# Changing a nanobody against a fimbrial protein

The target was a fimbrial protein from Enterobacteriaceae.

Target sequence: MATGKSNVAMGLLAPESSVNSAWGFNLITGKTVTWLLDTQYGAPGRARGVGVRVYRAGNPVNFMAVSTVGSGSEGGWMPVIGSNTQQNGSQDGINYYSESFEARLASFGADTLTAGGYQSHVQVLLRIQ

Starting nanobody, numbered sequentially along the chain: QVQLVETGGGLVQAGGSLRLSCATSGFTVSTAFGGWYRQAPGKERELVASIIKNGITNYADSVKGRFTISRDNAKNTISLEMNSLKPDDTAVYYCNIRRGYSTGEENWGQGTQVTVSS

The predicted pose of the binder on its target:
Amino acid sequence: MATGKSNVAMGLLAPESSVNSAWGFNLITGKTVTWLLDTQYGAPGRARGVGVRVYRAGNPVNFMAVSTVGSGSEGGWMPVIGSNTQQNGSQDGINYYSESFEARLASFGADTLTAGGYQSHVQVLLRIQ
Amino acid sequence: QVQLVETGGGLVQAGGSLRLSCATSGFTVSTAFGGWYRQAPGKERELVASIIKNGITNYADSVKGRFTISRDNAKNTISLEMNSLKPDDTAVYYCNIRRGYSTGEENWGQGTQVTVSS
């Protein structure tokens, strides 16, 4: 949660179906989950044993498993402008920033690995404190 | 109001078997997540077995091959068949049956005691 530097936070809310599957594999901690599973996990034609992790400037981020406003970083909120966010200059009194995110497909270790498709998504939530 | 009732616990000799059952009111188990948890004295509650909406099951390493979770849609129950029981399985066993992660993990019943004597 930003204090005095930025009052905008963001969160990556996982779809309910992905959260429920992760819950069944004991992959949720509190209000967050590190693994984004397929929205139809276990359906015919879908890969088992894999999920997506997202990294912000090389560090893994947690997806929100529930959308709660008052949960801070334990609920998956992060500052939009973080300690590694790059400022890309100013124009007409407006500062411009960028941040690198990476999505990696990997084995989460709790299920048998099988080949198949993968499809998921997140909702990006923003709030001002 | 959702209520969960665990039954089937008891005292059993090591190597024996028990079948736990969990009934719920307030929703249908055919589309639900179901999980069995246990808590031994002085330890944190741990997931023992789970079954997700698509029927895929997951087990703690300590019980794999000995325990089987199942869902009975006709009886609206989630069950845990426990075979080859060990003294280390002694705990209070709790079930949790719900439609989704956010819908009330706080509705724990009294649990059912399983005691395995050597």
């Amino acid at each position: 949660m930003a204090t005095g530097k930025s009052n905008v936070a963001m969160g990556l809310l996982a779809p309910e179906s992905s959260v429920n599957s992760a819950w069944g594999f004991n992959l949720i901690t509190g209000k967050t989950v590190t693994w984004l599973l397929d929205t139809q996990y276990g359906a015919p034609g879908r890969a088992r044993g894999v999920g997506v992790r997202v990294y912000r400037a090389g560090n893994p981020v947690n997806f929100m498993a529930v959308s709660t406003v008052g949960s801070g970083s334990e609920g998956g909120w992060m500052p939009v402008i973080g300690s590694n966010t790059q400022q890309n200059g100013s124009q007409d009194g407006i500062n411009y920033y960028s941040e690198s995110f990476e999505a990696r497909l990997a084995s989460f270790g709790a299920d048998t690995l099988t080949a198949g498709g993968y499809q998921s998504h997140v909702q990006v939530l923003l709030r001002i404190q | 109001q959702v209520q969960l009732v665990e039954t089937g616990g008891g005292l059993v000799q090591a190597g024996g078997s028990l079948r736990l059952s969990c009934a719920t009111s307030g929703f249908t188990v055919s589309t639900a997540f179901g999980g069995w948890y246990r808590q031994a004295p002085g330890k944190e509650r741990e997931l023992v077995a789970s079954i997700i909406k698509n029927g895929i099951t997951n087990y703690a390493d300590s019980v794999k091959g000995r325990f089987t979770i199942s869902r009975d849609n006709a009886k609206n129950t989630i069950s845990l068949e426990m075979n080859s029981l060990k003294p280390d399985d002694t705990a209070v066993y709790y079930c949790n049956i719900r439609r989704g992660y956010s819908t009330g993990e706080e509705n724990w019943g009294q649990g059912t005691q399983v005691t395995v004597s050597s």

All structures and effects on binding were computed predictions, not measurements.

## Step 1: R98L and Y101P

Under R98L and Y101P, both in the binder's CDR3, the predicted affinity hardly moved. Y101 had lain against target V19, W23, I28, A65 and V66 and formed hydrogen bonds with N20 and G30, whereas proline reached only target E16. Leucine kept the contact of R98 with target W23 and added N20. Elsewhere, binder F33 met target N20, and binder Y37 gained packing and a hydrogen bond with target W23. These gains may have offset the loss of the tyrosine. The starting design remained the parent.

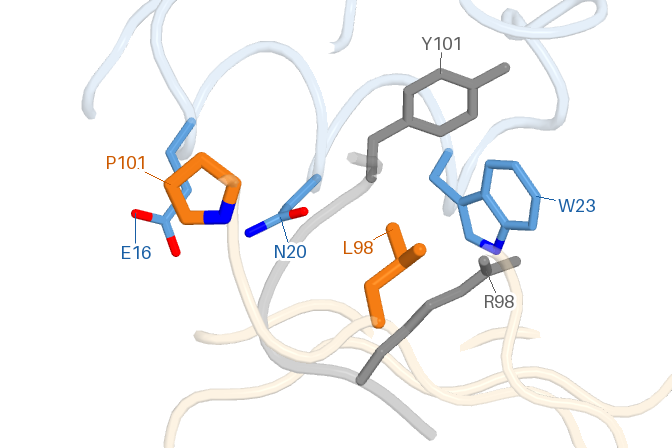
R98L and Y101P are shown with the old binder laid onto the new pose, old side chains in gray, new ones in orange, and target E16, N20 and W23 in blue. Only one of the repeated predictions is pictured each time, with dashes for its possible hydrogen bonds; the text goes by what most predictions agree on, which may be fewer bonds.

## Step 2: F33N and R98G

The predicted affinity of the F33N and R98G variant, set against the parent, came out about even. In CDR1, F33 had covered target W23 and G24; asparagine touched W23 and N20 and hydrogen-bonded to the N20 backbone. Glycine at 98 all but left W23, and binder Y101 lost its backbone bond to N20. Binder Y37 and N96, however, now met the target tryptophan, perhaps in compensation. Neither change was kept.

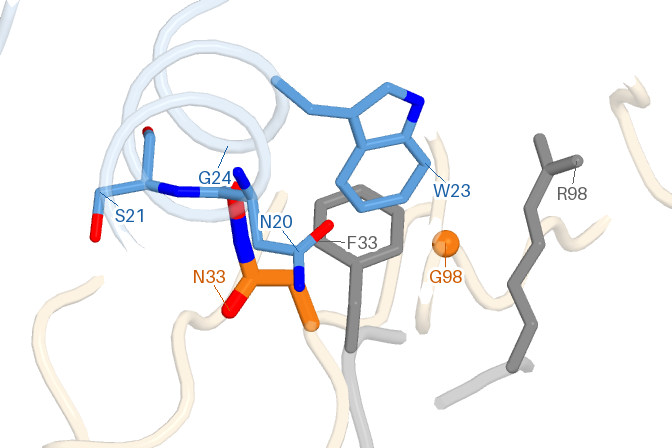
F33N and R98G are shown with target N20, S21, W23 and G24.

## Step 3: F33N and N58L

With F33N and N58L, the predicted binding outlook was negative. In the parent, N58 of CDR2 hydrogen-bonded to the backbone of target G24 and rested against F25. The variant could not be placed reliably, so its contacts were unknown. Because F33N had been tolerated alongside R98G, suspicion fell on leucine, whose side chain cannot form a hydrogen bond. The parent was retained.

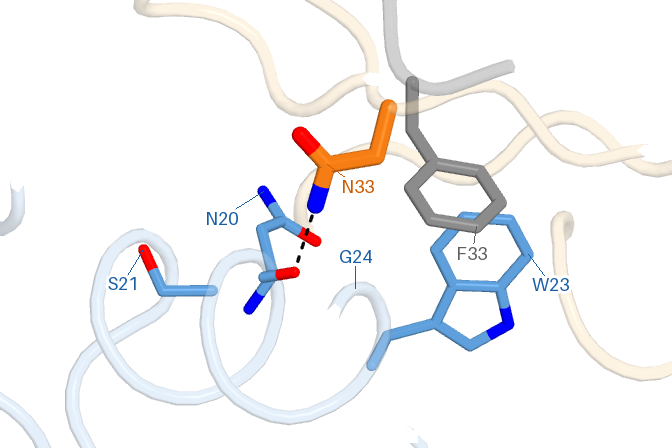
F33N is shown with target N20, S21, W23 and G24.

## Step 4: I56D and Y101T

The interface with I56D and Y101T was predicted to be worse than the parent's. I56, in CDR2, had sat among target F25, Y41, G42 and R48. Aspartate put a charge in place of that hydrocarbon, and threonine was much smaller than the ring that had spanned target V19, W23 and their neighbors. Burying a charge may have been costly even near R48, but no dependable model of the complex emerged to test this. Both changes were dropped.

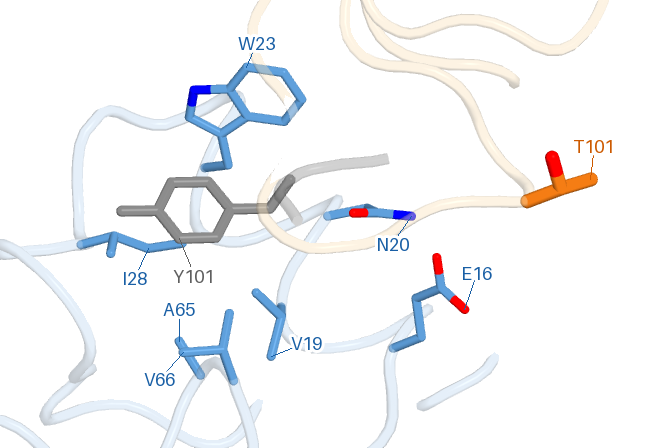
Y101T is shown with the variant laid onto the parent's pose, near target E16, V19, N20, W23, I28, A65 and V66.

## Step 5: S50A and N58D

Under S50A and N58D, the computed affinity moved downward. Both original CDR2 residues had hydrogen-bonded to the backbone of target G24. Alanine lacks the serine hydroxyl, and aspartate replaces the hydrogen-donating amide with a charge. Loss of those bonds was a plausible cause, although the variant's position on the target was uncertain. The parent stood.

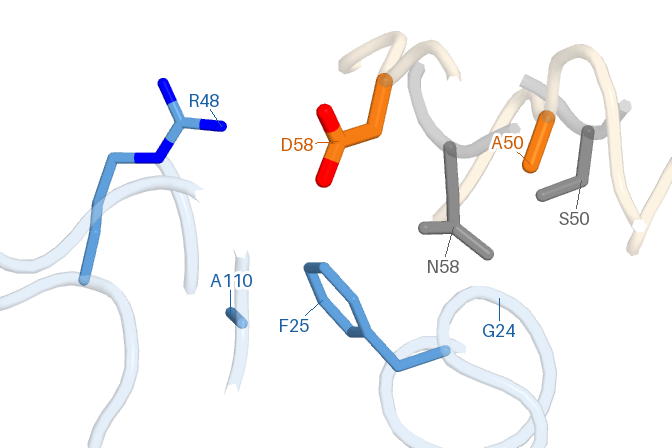
S50A and N58D are shown with target G24, F25, R48 and A110.

## Step 6: I52Q and N54Y

Set against the parent, the I52Q and N54Y variant came out ahead in predicted affinity. In CDR2, I52 had touched target G24; glutamine instead lay against target S21, in a helix, and hydrogen-bonded to its side chain and backbone. Tyrosine gave up the bond between N54 and the backbone of target Y41 but spread across Q40, G42 and A43. Small residues leave a loop's backbone exposed, which may have suited a flat ring. The two contributions could not be separated, and both changes entered the new parent.

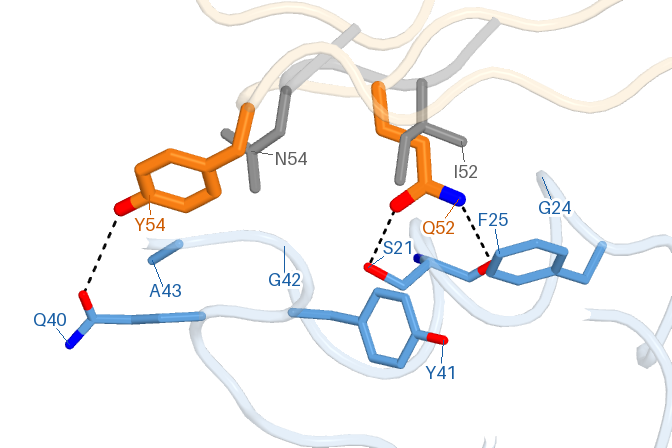
I52Q and N54Y are shown with target S21, G24, F25 and the loop from Q40 to A43.

## Step 7: N58L and S102V

The modelled outlook for binding with N58L and S102V was unfavorable. Leucine lost both the bond of N58 to target G24 and its contact with F25, and only grazed G24 and A110. In CDR3, valine stayed at the fringe of target A65 and V66, much as serine had. The contacts therefore pointed to position 58 as the likelier cause. The parent was unchanged.

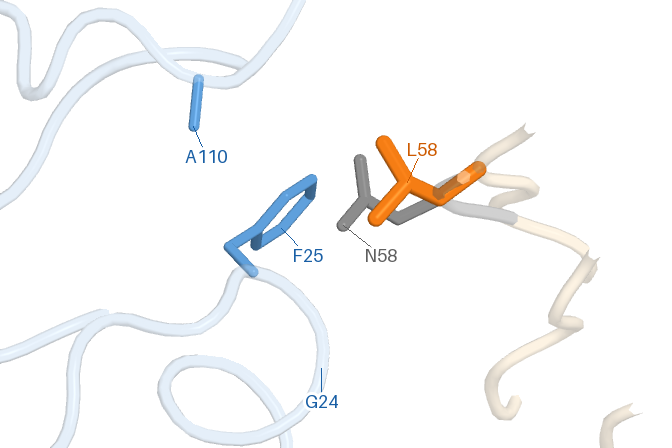
N58L is shown with target G24, F25 and A110.

## Step 8: I56F and G100K

For I56F and G100K, the predicted interface was poorer than that of the parent. In CDR3, lysine formed a salt bridge with target E16, which glycine had scarcely reached. Phenylalanine, however, lost the seat of I56 among target F25, Y41, G42 and R48 and merely brushed G24 and N26. The binder shifted, bringing its Q52 against target G24 and breaking the bonds from S50 to target G24 and from Q52 to target S21. Either a bulky ring or the pull of the salt bridge might have displaced CDR2. Neither change was carried forward.

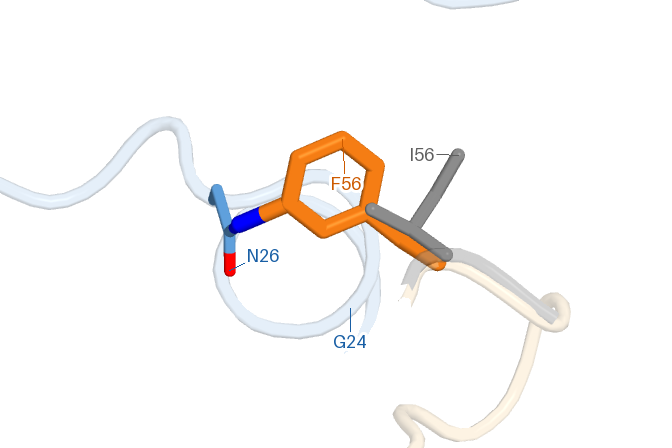
I56F is shown with the old binder laid onto the new pose, beside target G24 and N26.

## Step 9: N58L and Y101F

Under N58L and Y101F, the expected affinity fell. Leucine kept contact with target F25, which binder Q52 also reached, but again lost the bond to G24. Phenylalanine preserved the tyrosine's packing with target V19, W23, A65 and V66, while losing I28 and the bonds to N20 and G30. N58L had now fared worse with three different partners, which suggested that the asparagine mattered. The parent was kept.

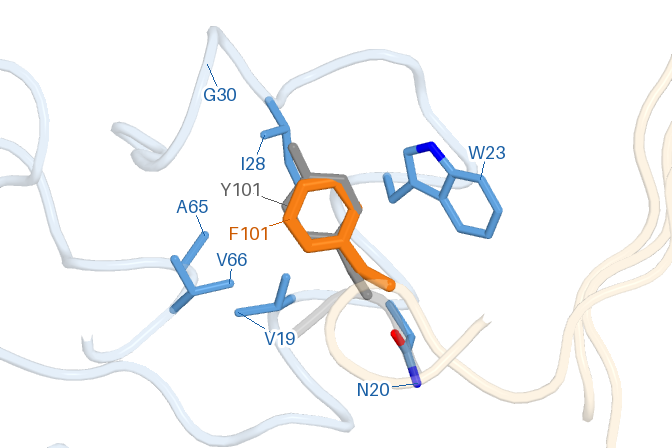
Y101F is shown with target V19, N20, W23, I28, G30, A65 and V66.

## Step 10: Q52R and S102T

The predicted affinity of the Q52R and S102T variant came out far behind the parent's. No trustworthy arrangement of the complex was found. Threonine was a mild change at a peripheral position, whereas arginine replaced the glutamine bonded to target S21 with a longer, charged side chain. A poor fit against that helix was the more plausible explanation. Both changes were discarded.

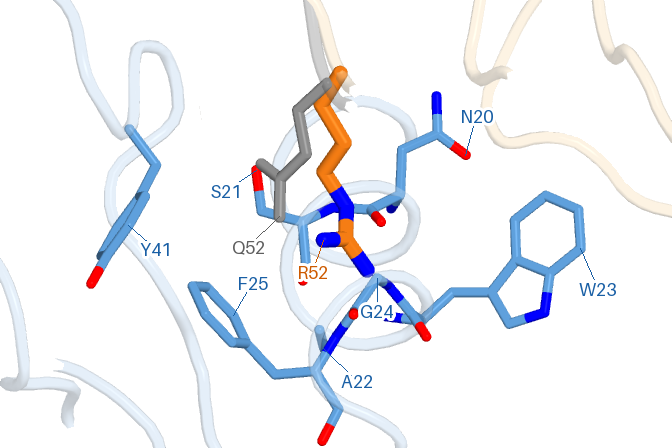
Q52R is shown with the variant laid onto the parent's pose, near target N20 through F25 and Y41.

## Step 11: Y54L and S102N

With Y54L and S102N, the computed binding outlook worsened. Asparagine engaged the target more than S102 had, bonding to the backbone of A65 and touching V66. Leucine retained only A43 of the target Q40, G42 and A43 surface covered by Y54. The lost ring coverage apparently outweighed the gain in CDR3, and the parent stayed in place.

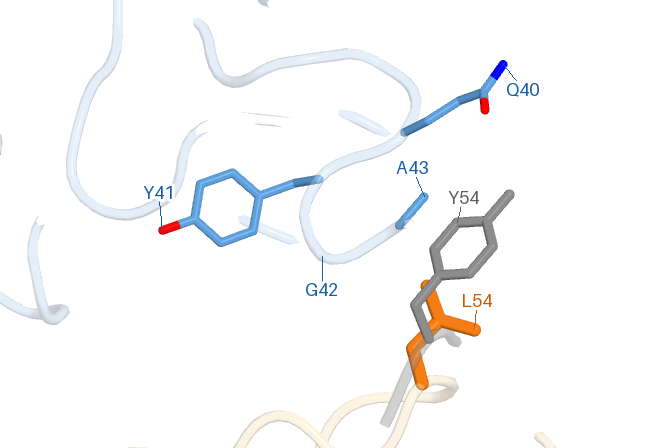
Y54L is shown with target Q40, Y41, G42 and A43.

## Step 12: Q52K and Y101V

The interface with Q52K and Y101V was predicted to be far worse than the parent's. The changes removed the amide bonded to target S21 and the ring lying against target V19 and W23, and the model was too uncertain to show what replaced those contacts. The resemblance to step 10 suggested that a long, positive side chain suited position 52 poorly, though valine may have contributed. Neither change was adopted.

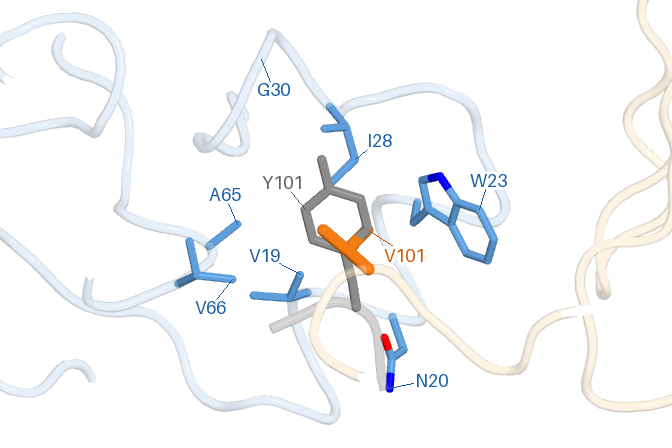
Y101V is shown with target V19, N20, W23, I28, G30, A65 and V66.

## Step 13: G100E and Y101Q

Under G100E and Y101Q, the predicted affinity moved upward. Glutamate, like glycine, only skirted target E16 and N20, and glutamine exchanged the tyrosine's broad contacts for a faint touch on E16. These contacts did not explain the gain. It may have arisen indirectly, since binder Y37 now met target W23, and binder R98 gained packing and a hydrogen bond with target N20. This variant became the parent.

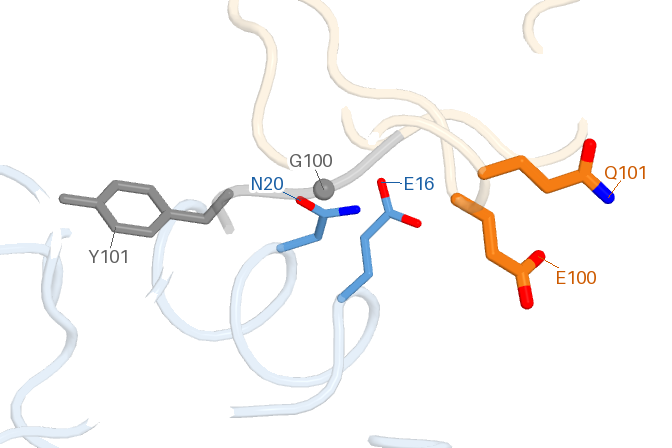
G100E and Y101Q are shown with the old binder laid onto the new pose, beside target E16 and N20.

## Step 14: Q52I and S102H

The Q52I and S102H variant came out ahead of its parent in modelled affinity. The restored isoleucine gave up glutamine's hydrogen bonds but nestled against target S21 and Y41. Histidine lost the backbone bond that S102 made to target E16 in this parent, keeping only marginal contact. The packing of binder Y37 against target W23 and of binder R98 against target N20 also disappeared. A nonpolar fit beside target Y41 may have outweighed these losses, but neither change was tested alone. Both were carried forward.

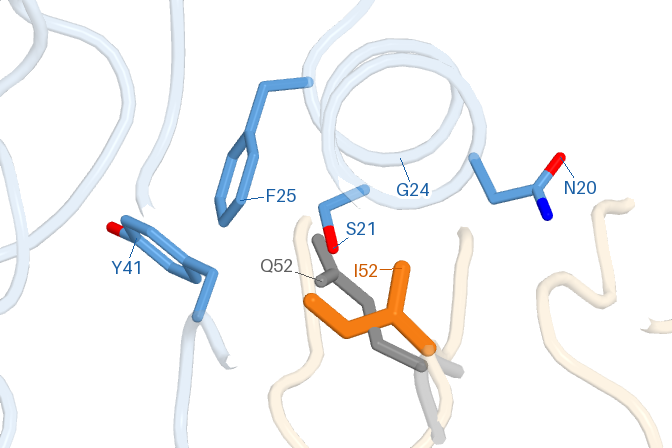
Q52I is shown with target N20, S21, G24, F25 and Y41.

## Step 15: S50R and Y54K

With S50R and Y54K, the predicted binding outlook was strongly negative. S50 had fitted against target G24 and bonded to its backbone, probably leaving little room for arginine. Lysine lacked the flat face that Y54 presented to target Q40, G42 and A43. These reasons remained inferences, as the variant had no reliable placement. The parent was retained.

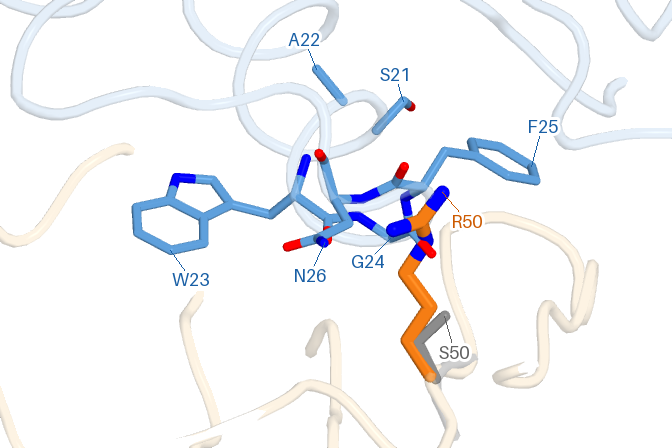
S50R is shown with the variant laid onto the parent's pose, near target S21 through N26.

## The resulting design

The best design came from step 14 and was predicted to bind far better than the start. It carried N54Y, G100E, Y101Q and S102H, with position 52 returned to isoleucine.

Final sequence: QVQLVETGGGLVQAGGSLRLSCATSGFTVSTAFGGWYRQAPGKERELVASIIKYGITNYADSVKGRFTISRDNAKNTISLEMNSLKPDDTAVYYCNIRREQHTGEENWGQGTQVTVSS

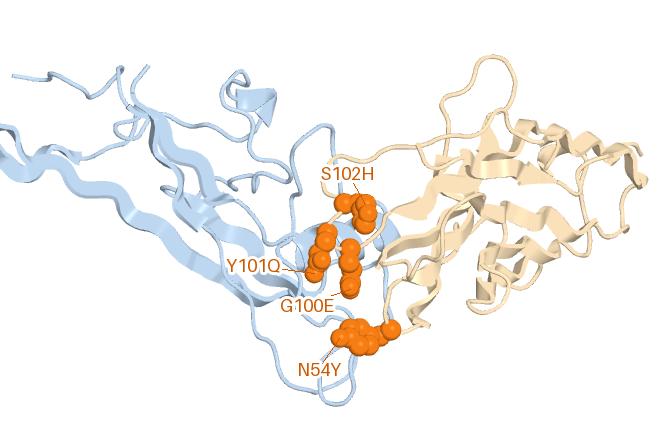
The whole final complex is shown with the target in pale blue, the binder in pale orange, and side chains that differ from the start as orange spheres.

## What this target wants from a binder

The predictions favored a CDR2 fitted closely to target G24, F25 and the loop from Q40 to A43. That meant compact hydrogen-bonding residues at binder 50 and 58 (serine and asparagine), an aromatic ring at 54, and a branched aliphatic side chain at 56. Position 52 accepted uncharged glutamine or isoleucine, with isoleucine in the best design.

Around this core, binder F33 and R98 covered target W23, although both could be replaced together without a clear cost. Binder A32 met target N20, and framework L47 met target N26. CDR3 needed no large ring at 101, where the final glutamine bonded through its backbone to target E16.

Because changes came in pairs, the lessons for single positions were inferences. With that caution, the predictions argued against long, positive side chains at binder 50, 52 or 54, leucine at 54, aspartate or phenylalanine at 56, and changes that sacrificed the hydrogen bonds to the backbone of target G24.